Q: What surface of the target does the binder cover?

A: The target is a PadR-domain transcription regulator from Bacillota. The covered surface combines helices and strands, with exposed aromatic side chains among many positively charged ones.

Q: Here is the target: MEIDKEVLRGYIDPIILSILAKADSYGYDIARQAKKSSNETFELKEGTLYVAFKRLEKNGYVVSYWQDGQAARRKYYHLTEKGAAFLQHKKQEWQFIKDLMDGFYKGDE

And the starting binder: SLADRLSSILGRLGYRMDDAAFAGDPEAERIKVDLDVLLFEFMAVEDDDSLTPEQKERRYRAIRRKLRERFPGEVQ

Predicted complex (target, then binder):
């Protein structure tokens, strides 16, 4: 299934924040988790991730730090309290939209 | 799309410069400053709902021009 890129753009930040809400992580691992959680149907490309990280940092939703990885130090991201509040709002927004559209779409069955 | 290509270039350069700056390369820190200016211009265009698709495309072409000028060989 292929999703309109413009629609998908609106979900990138909440997806990243949801992954970080579970644990701090770094770019490669975040991309890996996003692909796994979508059953291999969704891929966060390197460029998309980098731009999203800069946006999320600018808005105060994440902070970054360097930490030793298995082979080398990696740039990790941590969800801030402001980011967690934003994520919670996006979850509530999604639930409202889902409930609304389920009502209309079930009427077509 | 040009927006997809620009985000790919910005990301590739960004990760490369982050790694070099962490390794202590002072040239990478200077390059990151220039790169961040272009990255923030790109984000401003993406986030501006007042622009038509045609207006956004013109803004992306301007960003591509600046990228070509500052990072020759990284942009077509």
């Amino acid at each position: 299934m292929e999703i309109d890129k413009e629609v998908l753009r609106g979900y990138i930040d909440p997806i990243i924040l949801s992954i970080l809400a579970k644990a701090d992580s770094y770019g490669y691992d975040i991309a890996r988790q996003a692909k796994k959680s979508s059953n291999e149907t969704f891929e966060l490309k390197e460029g998309t991730l980098y731009v999203a990280f800069k946006r999320l940092e600018k808005n105060g939703y994440v902070v970054s730090y360097w930490q030793d990885g298995q082979a080398a130090r990696r740039k990790y991201y941590h969800l801030t309290e402001k980011g967690a509040a934003f994520l919670q709002h996006k979850k509530q927004e999604w639930q409202f939209i889902k409930d609304l559209m389920d009502g209309f779409y079930k009427g077509d069955e | 799309s040009l927006a997809d290509r620009l985000s790919s270039i910005l990301g590739r350069l960004g990760y490369r410069m982050d790694d070099a700056a962490f390794a202590g390369d002072p040239e990478a820190e200077r390059i990151k400053v220039d790169l961040d200016v272009l990255l923030f211009e790109f984000m401003a265009v993406e986030d501006d709902d007042s622009l038509t698709p045609e207006q956004k495309e013109r803004r992306y072409r301007a960003i591509r021009r600046k990228l070509r000028e500052r990072f020759p060989g990284e942009v077509q």

What kind of evidence do we have?

A: All structures and changes in binding are computed, and none is confirmed by measurement. Each trial mutates the template, the best design so far.

Q: The first trial is Tyr15→Met + Asp36→Ala. In the binder's first helix, Tyr15 rests against target Glu46 and Tyr50; in its second, Asp36 pairs with target Lys54. What happens?

A: Predicted binding is greatly reduced, with no reliable placement of the binder. Losing the ring, the salt bridge or both may be responsible.

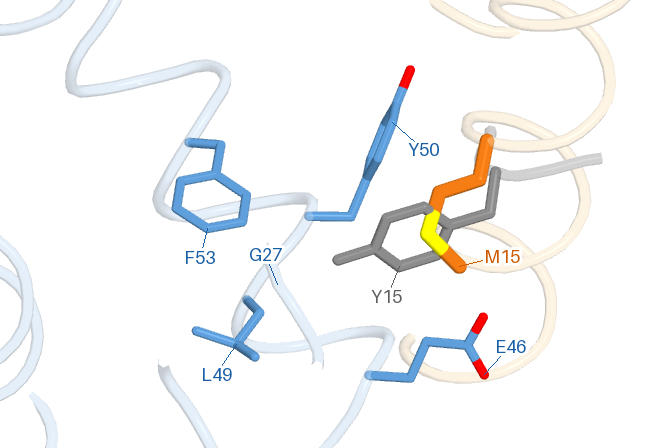
Tyr15→Met near target Glu46, Tyr50 and Phe53, with the old side chain gray, the new one orange and target residues blue. Each close-up shows one of several predicted models, with close polar atoms joined by dashes; the discussion ignores those that don't recur across predictions.

Q: What about Asp18→Trp + Asp36→Glu? Binder Asp18, in the first helix, packs against and hydrogen-bonds to target Tyr50, and forms a salt bridge with target Lys75.

A: This is a much poorer predicted binder, and its position is uncertain. Tryptophan cannot supply that salt bridge, and the longer glutamate may suit target Lys54 less well.

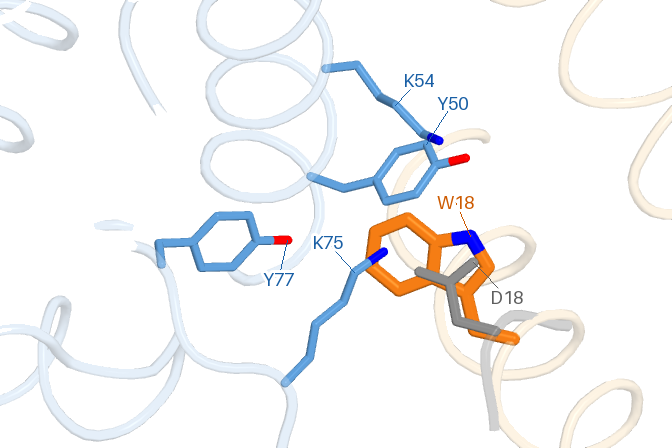
Asp18→Trp beside target Tyr50, Lys54 and Lys75.

Q: And Phe22→Ile + Leu39→Glu? First-helix Phe22 lies against the target's strand residues Trp66 and Arg73, and second-helix Leu39 against target Tyr50 and Lys54.

A: The pair is computed to be strongly unfavorable, without a dependable complex. Isoleucine lacks a flat face to offer tryptophan and arginine, while glutamate puts charge into a nonpolar contact.

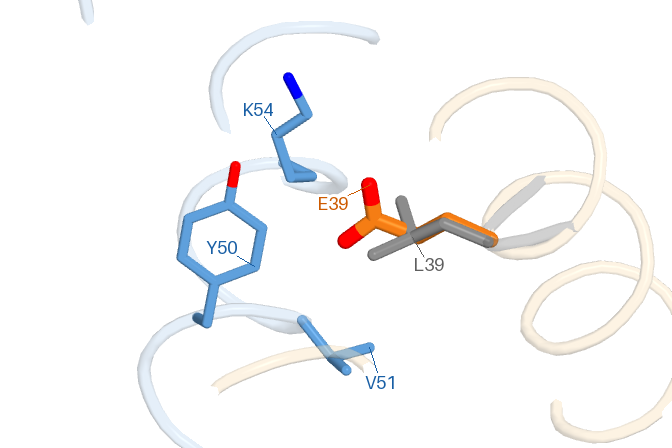
Leu39→Glu near target Tyr50, Val51 and Lys54, with the variant superimposed on the template's pose.

Q: How does Ser7→Asp + Gly14→Ala fare? In the first helix, Ser7 grazes target Gly47, Thr48 and Val51, and Gly14 grazes target Tyr50.

A: The modelled interaction gets much weaker. Yet binder Asp7 hydrogen-bonds to target Gly47 and Thr48, Ala14 meets target Tyr50, and new salt bridges appear elsewhere. Binder Tyr15 loses target Glu46 and Asp18 loses target Tyr50, so the gains may come at the cost of a shifted fit.

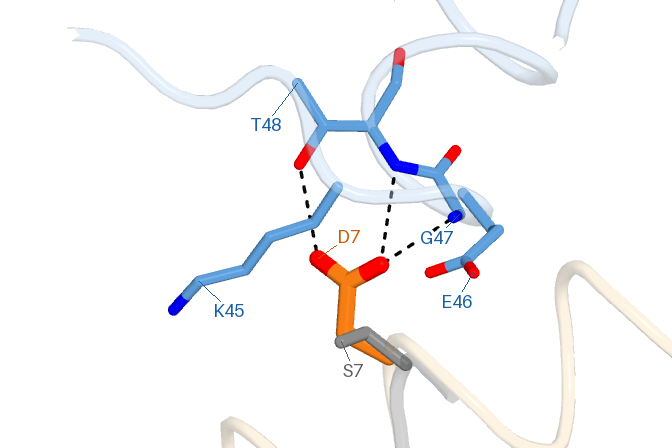
Ser7→Asp near target Lys45, Gly47 and Thr48, with the old binder superimposed on the new pose.

Q: Next is Ser8→Tyr + Asp18→Leu. First-helix Ser8 only brushes target Gly47, while Asp18 holds target Tyr50 and Lys75.

A: It is far inferior by the score, and no clear binding mode emerges. Leucine gives up the charge pairing, and tyrosine may crowd the target's backbone.

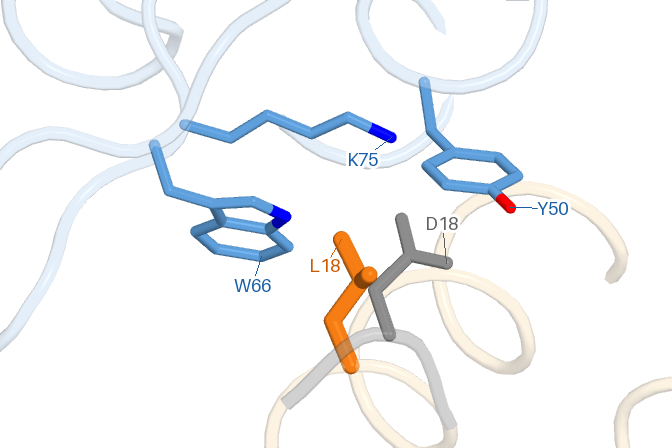
Asp18→Leu among target Tyr50, Trp66 and Lys75.

Q: What does Ser7→Asp + Phe22→Asp do to the serine's light contacts and the ring's packing against target Trp66 and Arg73?

A: Predicted binding is sharply reduced, and the geometry is too uncertain to read contacts. Aspartate could attract the arginine, but is probably a poor substitute for a ring against tryptophan.

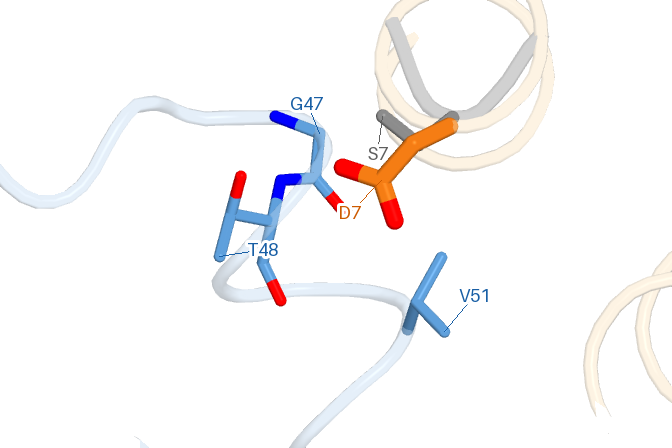
Ser7→Asp near target Gly47, Thr48 and Val51, with the variant overlaid on the template's pose.

Q: Asp18→Tyr + Phe22→Met changes the binder's partners for target Tyr50, Lys75, Trp66 and Arg73. The result?

A: A far poorer predicted binder, again without a trustworthy placement. An acid and a flat ring both leave their sites, so either could explain it.

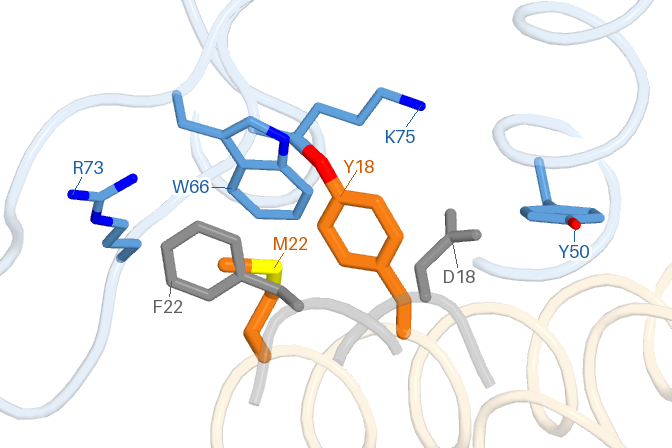
Asp18→Tyr + Phe22→Met facing target Tyr50, Trp66, Arg73 and Lys75.

Q: What of Leu39→Phe + Phe40→Lys? These second-helix neighbors touch target Tyr50 and Lys54, and target Lys58, respectively.

A: The change is computed to be highly unfavorable. Binder Phe39 adds target Val51, and binder Glu46 pairs with target Arg9, but Lys40 finds no lasting partner. Plausibly it is repelled by the lysine whose hydrocarbon stem the ring covered, though Phe39 could also be too bulky.

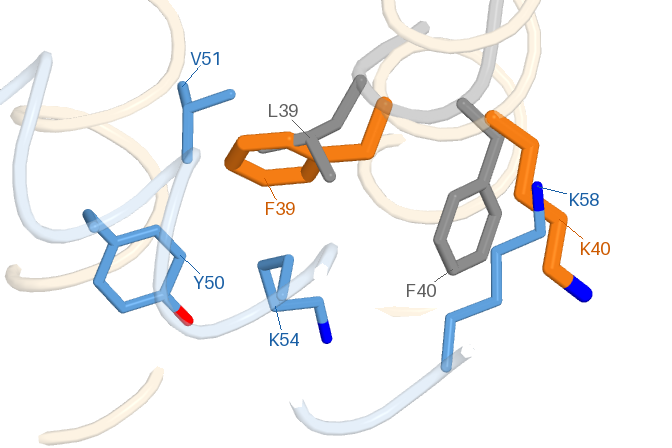
Leu39→Phe + Phe40→Lys near target Tyr50, Val51, Lys54 and Lys58.

Q: Now Arg12→Gln + Gly14→Ser, in the first helix. Arg12 has no persistent target contact, and Gly14 skims target Tyr50.

A: The modelled interaction gets far weaker, with no settled arrangement. The contacts do not explain this, although both alanine and serine at position 14 accompany losses, suggesting that space is tight.

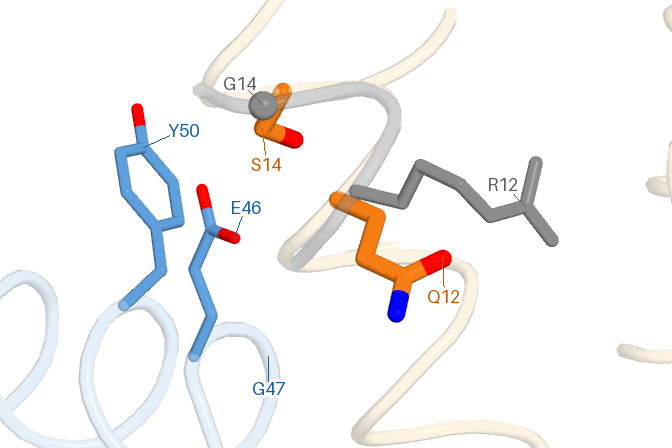
Arg12→Gln + Gly14→Ser near target Glu46, Gly47 and Tyr50.

Q: And Asp19→Glu + Leu39→Thr? First-helix Asp19 just reaches target Trp66, while Leu39 leans on target Tyr50 and Lys54.

A: Predicted binding is improved, and this becomes the template. Binder Glu19 packs against target Trp66 and forms a salt bridge with target Arg73, probably through its longer reach. Thr39 keeps only target Lys54. Binder Asp18 also lets go of target Tyr50, so that contact appears dispensable. Neither mutation can be credited alone.

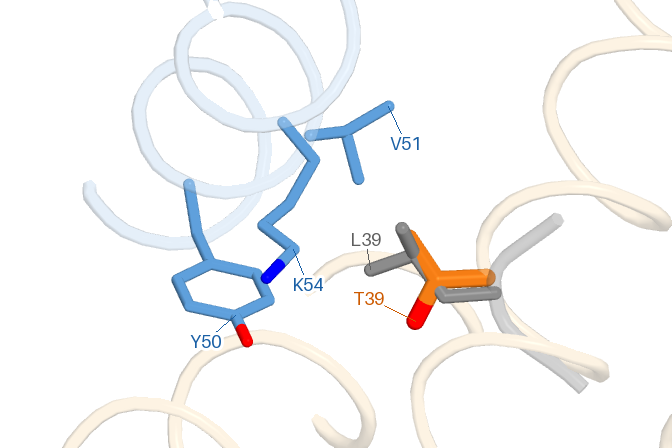
Leu39→Thr beside target Tyr50, Val51 and Lys54.

Q: What about Tyr15→Val + Phe42→Leu? Tyr15 covers target Glu46 and Tyr50, and second-helix Phe42 sits against target Val51.

A: The variant is far inferior by the score. Binder Val15 hardly reaches its partners, and Leu42 makes no stable target contact. Both smaller side chains seem to leave gaps.

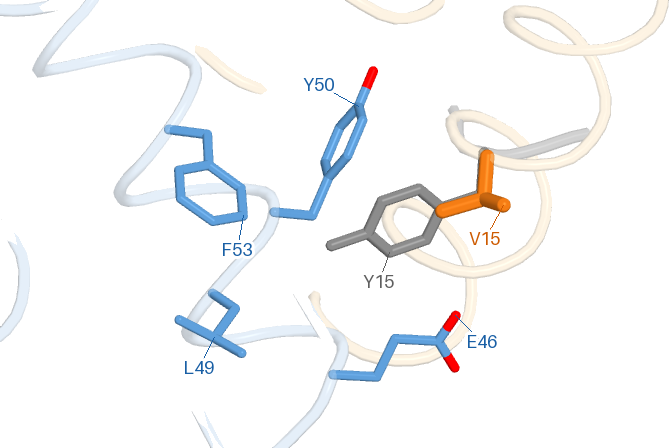
Tyr15→Val near target Glu46, Tyr50 and Phe53.

Q: Then Leu10→Tyr + Phe42→Leu? First-helix Leu10 lightly touches target Tyr50, and Phe42 covers target Val51.

A: Predicted binding is greatly reduced. Binder Tyr10 packs against target Tyr50, but Leu42 again misses target Val51. That repeated loss suggests leucine is too short, although it is never tested alone.

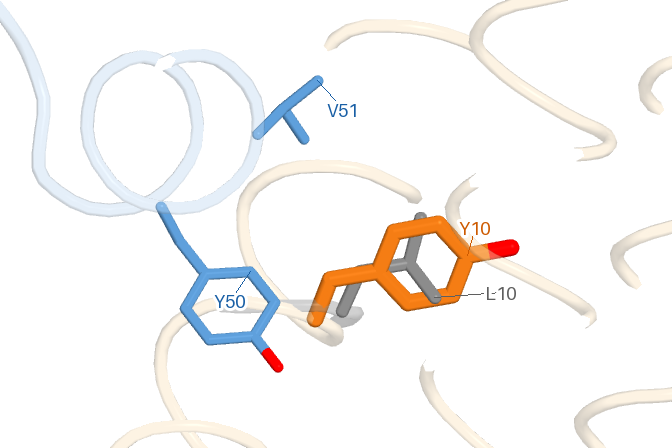
Leu10→Tyr beside target Tyr50 and Val51.

Q: How about Ser8→Asn + Asp18→Val? Ser8 brushes target Gly47, and Asp18 now lies against target Trp66 while pairing with Lys75.

A: This is a much poorer predicted binder with no convincing pose. Every uncharged replacement of Asp18 shares that fate, pointing to the salt bridge, though each comes with another mutation.

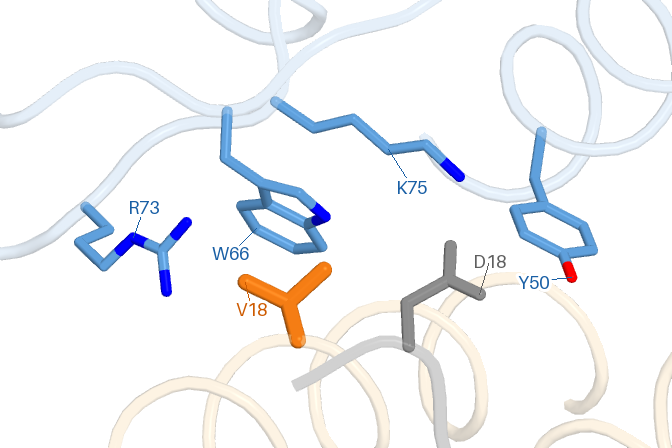
Asp18→Val near target Trp66, Arg73 and Lys75.

Q: Next, Leu10→Ile + Tyr15→Phe. Leu10 grazes target Tyr50, and Tyr15 rests on target Glu46 and Tyr50.

A: The modelled interaction gets stronger, and both mutations enter the template. Binder Ile10 packs against target Tyr50, while Phe15 keeps both partners and adds target Phe53. Unlike methionine or valine, phenylalanine preserves the ring, and dropping the hydroxyl may let it settle closer. The gain comes despite binder Lys32 approaching the like-charged target Lys75.

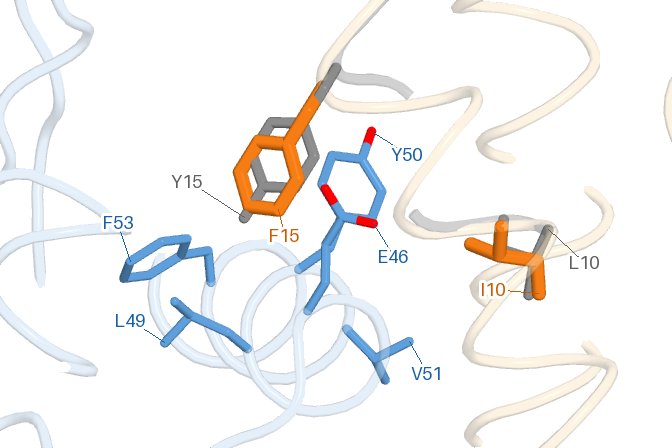
Leu10→Ile + Tyr15→Phe around target Tyr50, Val51 and Phe53.

Q: What does Asp18→Glu + Glu46→Lys do? Asp18 contacts target Trp66 and Lys75, and the binder's own Glu46, in the second helix, has a backbone hydrogen bond with target Arg9.

A: It is computed to be strongly unfavorable. Binder Glu18 keeps the salt bridge but leaves target Trp66, Lys46 scarcely meets target Arg9, and binder Asp4 loses its salt bridge with target Lys5. Lysine probably clashes with this positive surface, and position 18 may need the shorter acid.

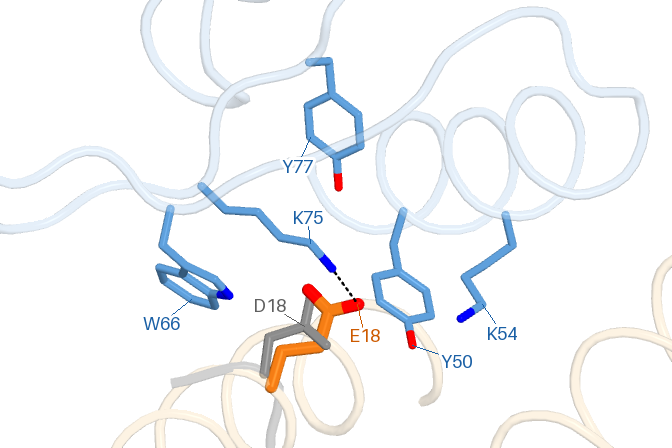
Asp18→Glu near target Tyr50, Trp66 and Lys75.

Q: And Phe22→His + Met43→Ile? Phe22 lies against target Trp66 and Arg73, and second-helix Met43 against target Val51, Lys54 and Arg55.

A: This is a better predicted binder and becomes the template. Binder His22 retains both contacts and hydrogen-bonds to target Asp68, while Ile43 keeps target Val51 and Arg55. Histidine, unlike isoleucine, aspartate or methionine, offers a flat ring, and its polar edge may help. Isoleucine's share of the gain is unresolved.

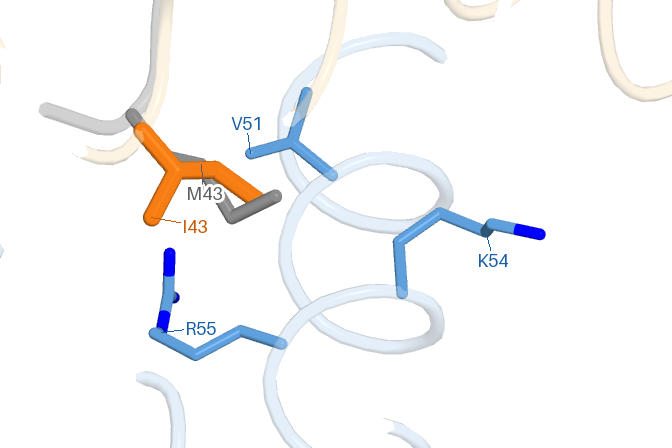
Met43→Ile beside target Val51, Lys54 and Arg55.

Q: Which design is best overall?

A: This latest template, carrying Leu10→Ile + Tyr15→Phe + Asp19→Glu + Phe22→His + Leu39→Thr + Met43→Ile. It is a far better predicted binder than the start, with a confidently modelled interface.

Its sequence is: SLADRLSSIIGRLGFRMDEAAHAGDPEAERIKVDLDVLTFEFIAVEDDDSLTPEQKERRYRAIRRKLRERFPGEVQ

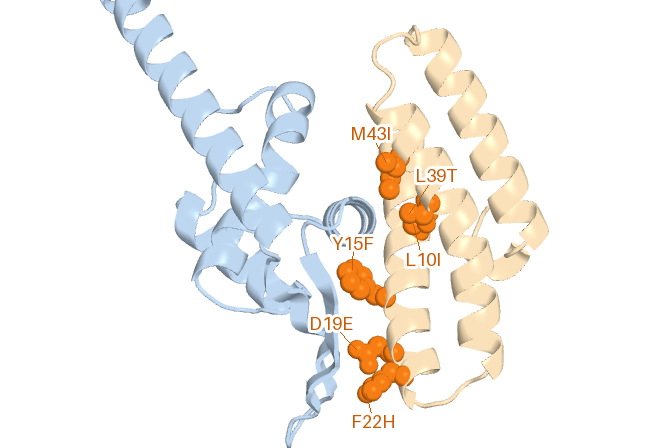
The final complex, with the target pale blue, the binder pale orange and the mutated side chains as orange spheres.

Q: What does this target want from a binder?

A: With the caveat that mutations come in pairs, the predictions favor nonpolar cover for its helical patch: binder Ile10 and Phe15 on target Tyr50, Phe42 and Ile43 on Val51, and Phe40 along Lys54 and Lys58, with a modest threonine at 39. A flat ring at binder position 22, especially histidine, suits target Trp66, Arg73 and Asp68.

They also favor acids facing its positive charges: binder Asp4, Asp18, Asp36 and Glu46 pair with target Lys5, Lys75, Lys54 and Arg55, respectively. Glu19 is retained, though its salt bridge is not evident in the final model. The changes to avoid are replacing Asp18, losing the rings at binder positions 15, 22 and 42, enlarging Gly14, and putting lysine at 40 or 46.